Reading a nanobody interface with an ArsR family regulator, one variant at a time

The target is an ArsR family transcriptional regulator from Halobacteria, containing a helix-turn-helix domain.

Target sequence: MMSLIGDTKLNILLRLREEPTHGYELAQELNISSGYVYQHLDELQEEGMIAVEESESEGRQRTFYRLTENGEMLLEALGE

Starting nanobody, numbered sequentially rather than by an antibody scheme: EVQLLESGGGEVQPGGSLRLSCAASGFTFSDYDMSWYRQAPGKQREWVSEIQPDGTIWYAESVKGRFTISRDNAKNTLYLQMSSLRAEDTAVYYCAKLAPSSEYDTLAHWGQGTLVTVKP

Predicted structure:
């Protein structure tokens, strides 16, 4: 039932494979709290499975997350 | 400037209770998701609980049934009532301001933390 890395992390990686997005979007799409999603994003980033991209638009910090090559390889190893 | 000041930490016996407070300023408190995190020595920061402007509440499984999050928008204060405390609850507890839905990618702001020690 549960994936080897946990369902939340798996679903984050699968969604980011489609396209980079924001933590808030992930929380909404996965129907979990924003704080919980950020915990997993921090862990996945530390593990090297995702990367953070920061930009400024209209004077505001924008943070996007994207899948790394290691994250893609992890999904392939899990049979995804 | 966003400021978050946690208080209410201390030493307790197992099974004891504490109430943490977080005084907030520098933003419209009632508009934001607010969360508690904790960090034990040598461990990564762990999400504990969250309360949203519409009253939706979330808890980590490890604290569900023992901790109660609440907010008082008139006092700009976030609370965490902790009961049935265990040794594994020992950590520095942080209050965090999260971005509202229209401010994607804003990093969380948090305070200095307040130490909770549950004696072995």
């Amino acid at each position: 039932m549960m994936s080897l890395i946990g369902d939340t992390k798996l679903n984050i990686l699968l969604r980011l494979r489609e396209e980079p997005t924001h933590g808030y979007e992930l929380a909404q799409e996965l129907n979990i709290s924003s704080g919980y999603v950020y915990q997993h994003l921090d862990e996945l980033q530390e593990e090297g499975m995702i990367a953070v991209e920061e930009s400024e638009s209209e004077g505001r910090q924008r943070t996007f997350y994207r899948l790394t090559e290691n994250g893609e390889m992890l999904l392939e190893a899990l049979g995804e | 400037e966003v400021q978050l000041l946690e208080s209410g930490g201390g030493e307790v016996q197992p099974g004891g209770s504490l109430r943490l407070s977080c005084a907030a300023s520098g933003f419209t408190f009632s508009d934001y998701d607010m969360s508690w995190y904790r960090q034990a020595p040598g461990k990564q920061r762990e999400w504990v609980s969250e309360i949203q402007p519409d009253g939706t509440i979330w808890y980590a499984e490890s604290v569900k049934g023992r901790f109660t999050i609440s907010r008082d928008n008139a006092k700009n204060t976030l609370y965490l009532q902790m009961s049935s405390l265990r040794a594994e609850d020992t950590a520095v507890y942080y209050c965090a301001k999260l971005a509202p839905s229209s401010e994607y990618d804003t990093l969380a702001h948090w305070g200095q933390g307040t130490l909770v020690t549950v004696k072995p």

All structures and outcomes here are computed predictions, not laboratory measurements.

The first variant combines D to Y at position 33, in the binder's CDR1, with E to K at position 50, in CDR2. D33 only grazes target S34, while E50 lies against target S33 and hydrogen bonds to it and to the backbone of G35. The pair is expected to reduce affinity, so the start remains the incumbent, the best design so far. The variant cannot be placed reliably on the target. Lysine cannot accept hydrogen bonds as glutamate does, which makes position 50 the likelier cause, although neither replacement is tested alone.

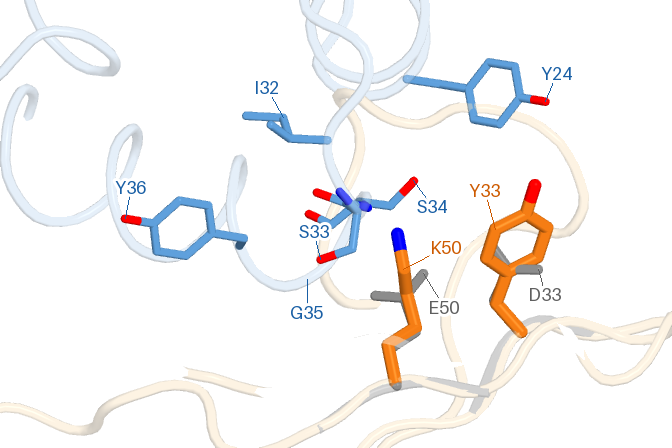
E to K at position 50 and D to Y at position 33, laid onto the incumbent's pose, with old side chains gray, new ones orange, and target Y24 and I32 through Y36 blue. Throughout, dashed lines are the polar contacts of just the one model drawn; the description keeps to bonds found in a majority of the models.

In CDR3, E to A at position 103 comes with L to F at position 107. Neither original residue keeps a steady hold on the target. Predicted affinity stays about the same, and the incumbent is kept. F107 meets target Y38 and A103 brushes target T63, but the pose shifts and binder D105 stops packing against T63. The gain and loss may cancel.

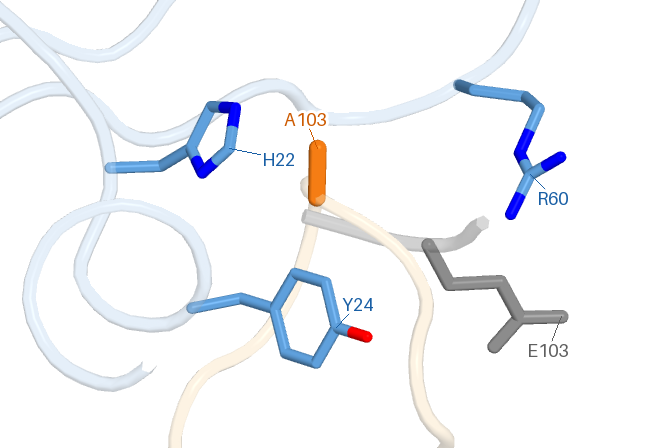
E to A at position 103, with target H22, Y24 and R60.

The next variant has S to Y at position 101 and E to Q at position 103. S101 rests against target Y24, whereas E103 has no consistent partner. The prediction puts it level with the incumbent, which stays. Y101 still lies on Y24, Q103 reaches target H22, and binder E50 adds a hydrogen bond to the backbone of target S34, while binder D105 loses its packing with target T63. The larger ring at 101 seems to add little to a contact that serine already makes.

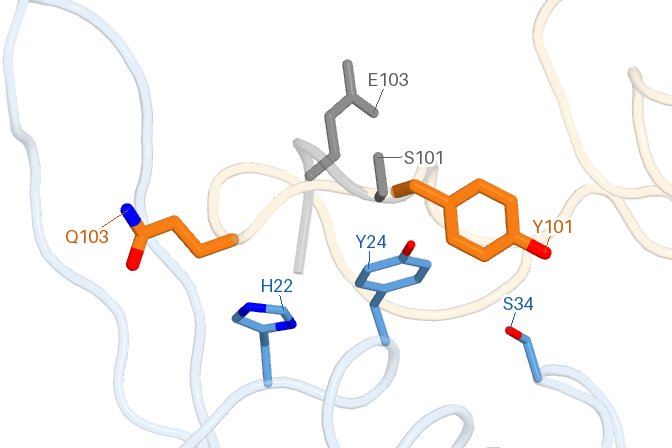
E to Q at position 103 and S to Y at position 101 near target H22, Y24 and S34, with the old binder laid onto the new pose.

T to S at position 106 removes a methyl group from a residue that skims target Y38 and Q61. Little change in affinity is expected, and the replacement is not kept. S106 makes similarly faint contacts with target Y38, T63 and Y65. Elsewhere, binder E50 settles against target S34, and binder Q44 loses its hydrogen bond to target E46. The methyl group probably contributes little here.

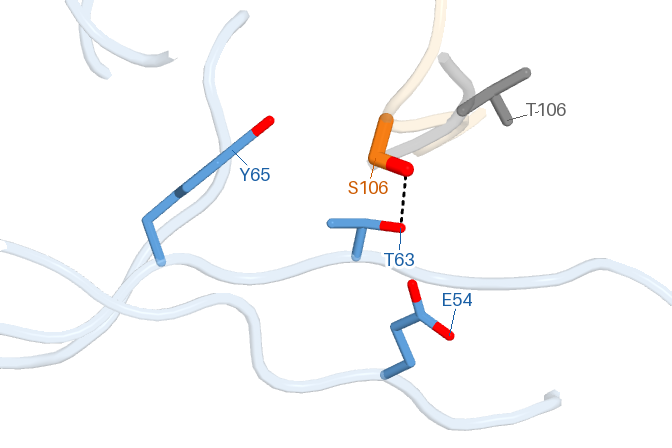
T to S at position 106 near target E54, T63 and Y65, with the old binder laid onto the new pose.

Y to F at position 104 takes the hydroxyl off a ring in light contact with target Q61 and R62. This variant comes out about even in the prediction and is set aside. F104 leans on target R60 and R62, while binder D105 gives up its packing with target T63, suggesting that the loop trades one contact for another.

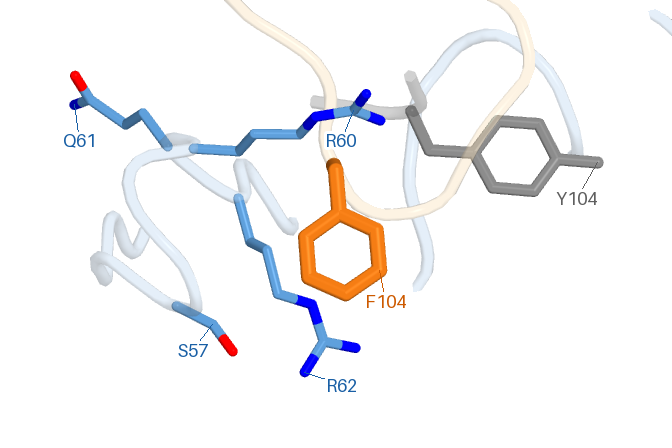
Y to F at position 104 near target S57, R60, Q61 and R62, with the old binder superposed on the new pose.

W to M at position 58, in CDR2, is paired with E to K at position 103. W58 covers target I32 and S33, and E103 has no lasting contact. The variant comes out behind in the prediction and is dropped. Its binding pose is too uncertain to read contacts from. Losing the broad indole ring is a plausible cause, but the charge reversal could also contribute.

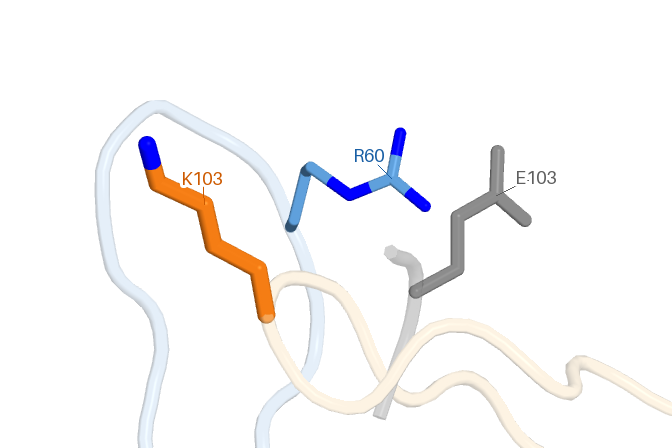
E to K at position 103 near target R60, with the variant laid onto the incumbent's pose.

W to N at position 58 changes only the residue covering target I32 and S33. It is expected to reduce affinity, so tryptophan stays. Again no dependable pose emerges, and this time the effect belongs to position 58 alone. A small polar amide probably cannot replace the wide nonpolar face that tryptophan offers the target's isoleucine.

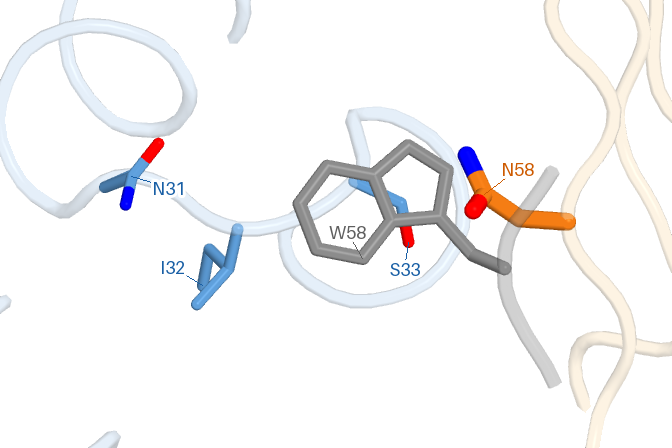
W to N at position 58, with target N31, I32 and S33.

Back in CDR3, Y to L at position 104 accompanies D to Y at position 105. Y104 grazes target Q61 and R62. D105 sits against target H22 and T63, hydrogen bonding to H22 and, through its own backbone, to T63. Expected affinity hardly moves, and the incumbent holds. L104 and Y105 only brush target Q61 and T63, respectively, and the salt bridge from binder R45 to target D42 disappears. CDR2 may compensate, since E50 gains a hydrogen bond to the backbone of target S34 and W58 reaches target N31.

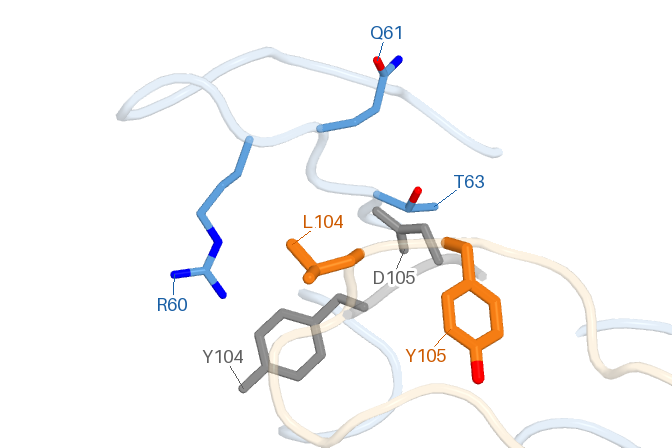
D to Y at position 105 and Y to L at position 104 near target R60, Q61 and T63, with the old binder laid onto the new pose.

Another variant makes E to W at position 103 and D to I at position 105, replacing the unengaged glutamate and the aspartate that contacts target H22 and T63. It comes out neither ahead nor behind in the prediction and is not carried forward. W103 lies on target R62. I105 fits against target G23 and Y24, and its backbone hydrogen bonds to target Y65. Binder W58 also picks up target N31, but framework residues Q44 and R45 lose their links to target E46 and D42. Added packing appears to be offset by lost polar contacts.

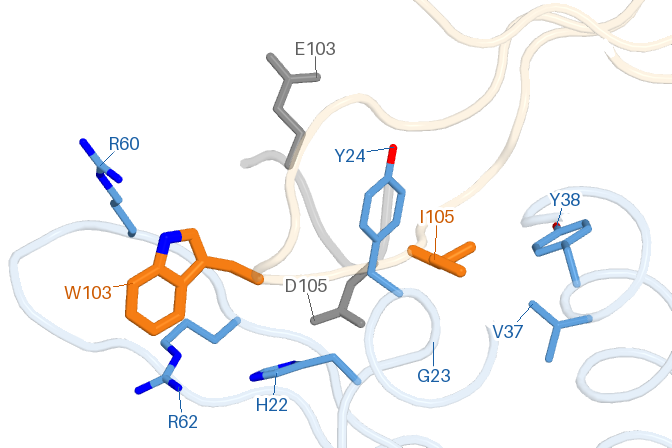
D to I at position 105 and E to W at position 103 near target H22, G23, Y24, Y38 and R62, with the old binder superposed on the new pose.

L to G at position 107 removes a side chain that has no steady target contact. The replacement is expected to enhance affinity, and this variant becomes the incumbent. G107 itself only skims target Y38 and T63. Around it, binder L98 now meets Y38 and the backbone of binder S102 hydrogen bonds to target R62, although binder D105 loses its packing with T63. Glycine's small size and backbone freedom probably let the rest of CDR3 seat better.

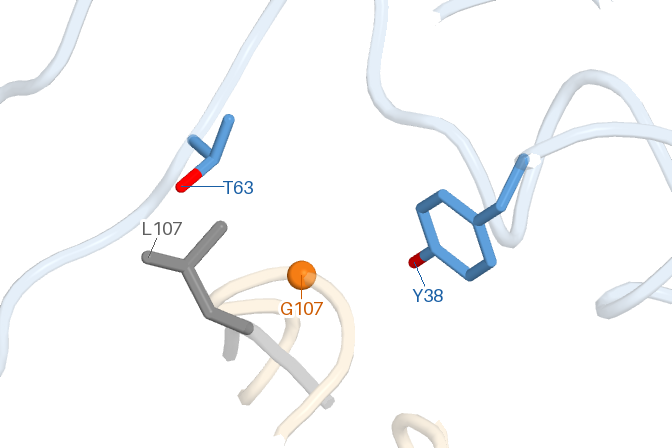
L to G at position 107, with target Y38 and T63.

With G107 in place, A to P at position 108 alters its neighbour, an alanine that just reaches target Y38. This variant comes out ahead in the prediction and takes over as incumbent. P108 makes fuller contact with Y38. Proline rings sit well against aromatic faces, and the restricted backbone may also steady the loop.

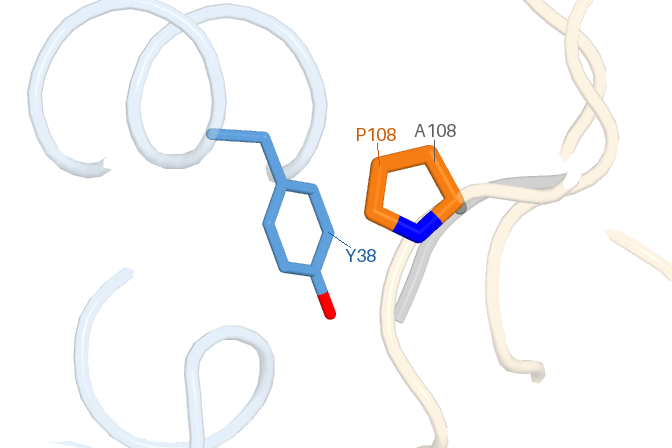
A to P at position 108, with target Y38.

W to F at position 58 is then combined with S to Y at position 102. W58 spans target I32 and S33, while S102 nestles against target H22 and Y24 and bonds through its backbone to target R62. Reduced affinity is expected, so neither replacement is kept. F58 holds only S33, and Y102 touches H22 and R62 without the Y24 contact or the backbone bond. Target S33 also loses packing from binder W47 and a hydrogen bond from binder E50. A cost from shrinking position 58 would fit the earlier variants, but tyrosine may also be too bulky at 102.

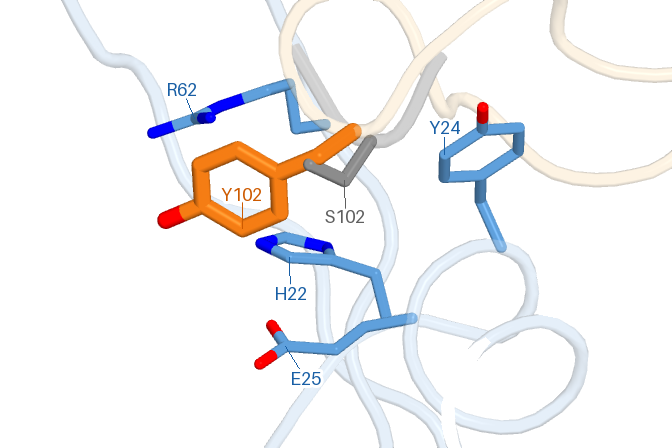
S to Y at position 102, with target H22, Y24, E25 and R62.

D to Y at position 33 returns, now with E to Y at position 103. In the incumbent, D33 grazes target S34 and E103 grazes target R60 and R62. The prediction puts this pair ahead, and both replacements enter the incumbent. Y33 rests against target Y24, while Y103 stays as peripheral as the glutamate was. Binder E50 gains packing with target S34 but loses its hydrogen bond to S33, and binder D105 stops packing against Y24. The new aromatic pairing is a plausible source of the gain, though the credit cannot be divided. The result also strengthens the suspicion that K50 caused the first variant's setback.

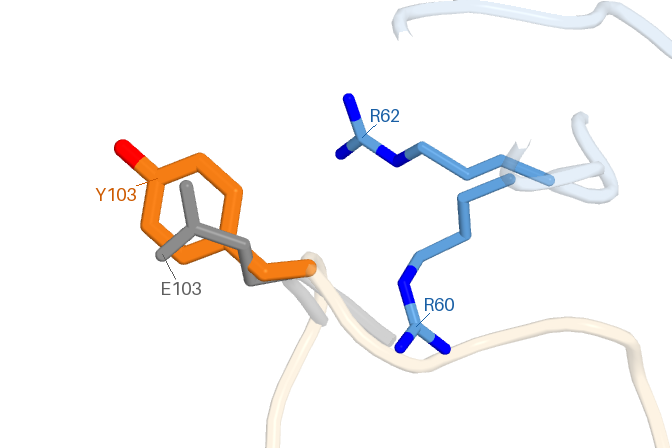
E to Y at position 103, with target R60 and R62.

Next come P to M at position 100 and D to S at position 105. The backbone of P100 hydrogen bonds to target Y24. D105 now lies against target H22, hydrogen bonds to target Y38 and the backbone of G23 and Y24, and pairs backbone to backbone with target T63. The variant falls behind in the prediction, leaving the incumbent in place. M100 only brushes Y24. S105 keeps the H22 and T63 contacts and adds a hydrogen bond to H22, but lacks those to G23, Y24 and Y38.

Elsewhere, binder Y103 gains a hydrogen bond to target E58, binder S102 leaves target H22, and a backbone bond to target T63 passes from binder T106 to G107. Serine is probably too short to reproduce the aspartate's network, which was absent from the incumbent when earlier replacements at 105 were tolerated. Losing proline's rigidity may matter too.

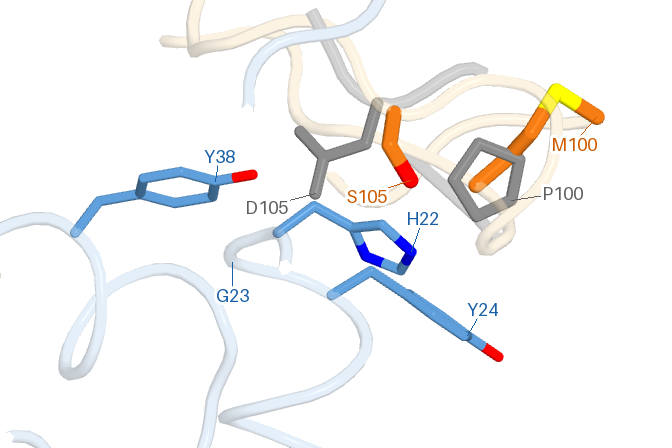
D to S at position 105 and P to M at position 100, with target H22, G23, Y24 and Y38.

Y to F at position 33 removes the hydroxyl from the ring lying against target Y24. Predicted affinity is essentially unchanged, and the incumbent keeps tyrosine. F33 preserves the packing, which suggests that the ring is the useful part. Binder P100 loses its backbone bond to Y24, so that bond alone seems unlikely to explain the previous result.

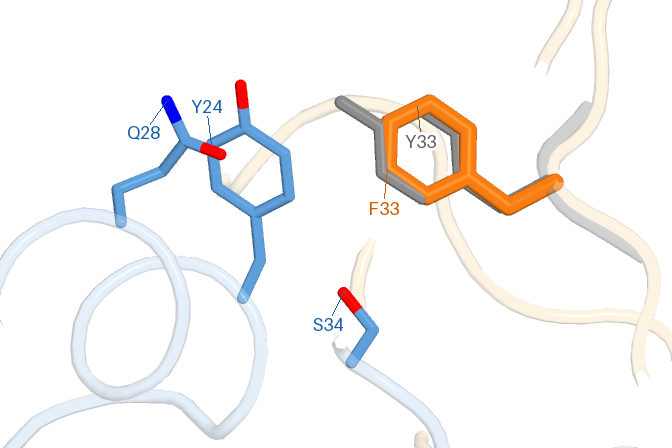
Y to F at position 33, with target Y24, Q28 and S34.

Q to K at position 52 puts a positive charge on a CDR2 site with no stable target contact. It is expected to reduce affinity, so glutamine stays. K52 finds no steady partner either, and the contacts do not explain the result.

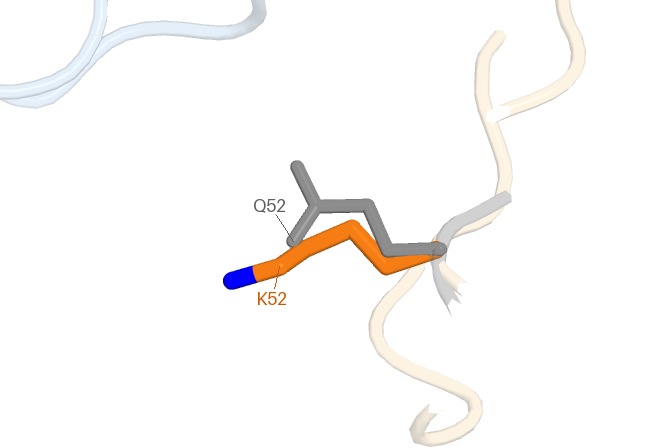
Q to K at position 52, with no target residue close enough to draw.

L to Q at position 98 is tried with Y to R at position 103. L98 sits against target S34 and Y38, while Y103 lightly touches target R60 and R62. This variant comes out far behind in the prediction and is dropped. Q98 retains Y38 but loses S34, and R103 forms a salt bridge with target E58. A polar amide may be costly in leucine's packed site, and arginine may be unwelcome near the target's two arginines despite the bridge. Either or both could be responsible.

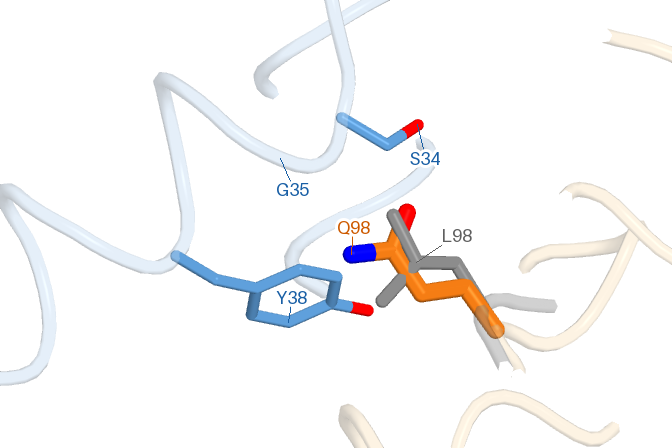
L to Q at position 98, with target S34, G35 and Y38.

The best design overall carries D to Y at position 33, E to Y at position 103, L to G at position 107 and A to P at position 108. It comes out far ahead of the start in the prediction, with a confidently modelled interface.

Final sequence: EVQLLESGGGEVQPGGSLRLSCAASGFTFSDYYMSWYRQAPGKQREWVSEIQPDGTIWYAESVKGRFTISRDNAKNTLYLQMSSLRAEDTAVYYCAKLAPSSYYDTGPHWGQGTLVTVKP

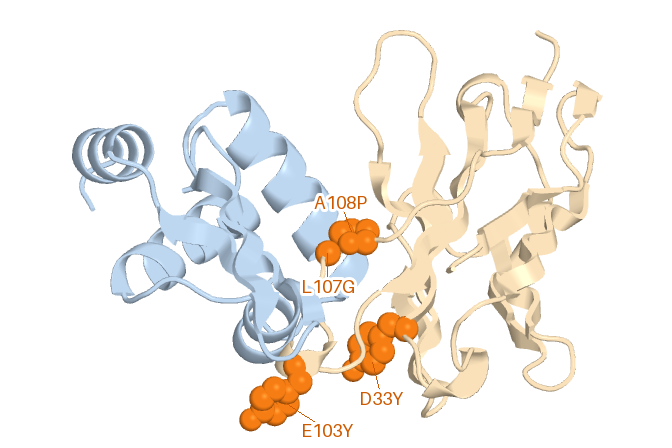
The whole final complex, with the target pale blue, the binder pale orange and the side chains that differ from the start as orange spheres.

The predictions favor a binder that covers the target from I32 to Q39 with large aromatic side chains: framework Y37 on target G35, framework W47 across target S33, G35, Y36 and Q39, and W58 on target I32 and S33. Beside them, binder E50 supplies hydrogen bond acceptors for the backbone of target S34 and G35. The links from binder Q44 and R45 to the target's acidic residues appear more dispensable.

The target's Y24 and Y38 offer further footholds. The favored binder meets Y24 with an aromatic ring at 33, either tyrosine or phenylalanine, and Y38 with leucine at 98 and proline at 108. Glycine at 107 seems to let CDR3 settle, with its backbone bonded to target R62 and T63 and its aspartate at 105 linking target G23, Y24 and Y38. Proline at 100 and a small serine at 102 are worth keeping, though the evidence comes from paired replacements.

The predictions argue against shrinking W58 or placing lysine at 52 and, less directly, against reversing the charge at 50, making 98 polar or shortening 105. Position 103 accepts several uncharged side chains, but both variants with a positive charge there fall behind, each alongside another replacement. Simply adding bulk to CDR3 tends to exchange contacts without improving predicted affinity.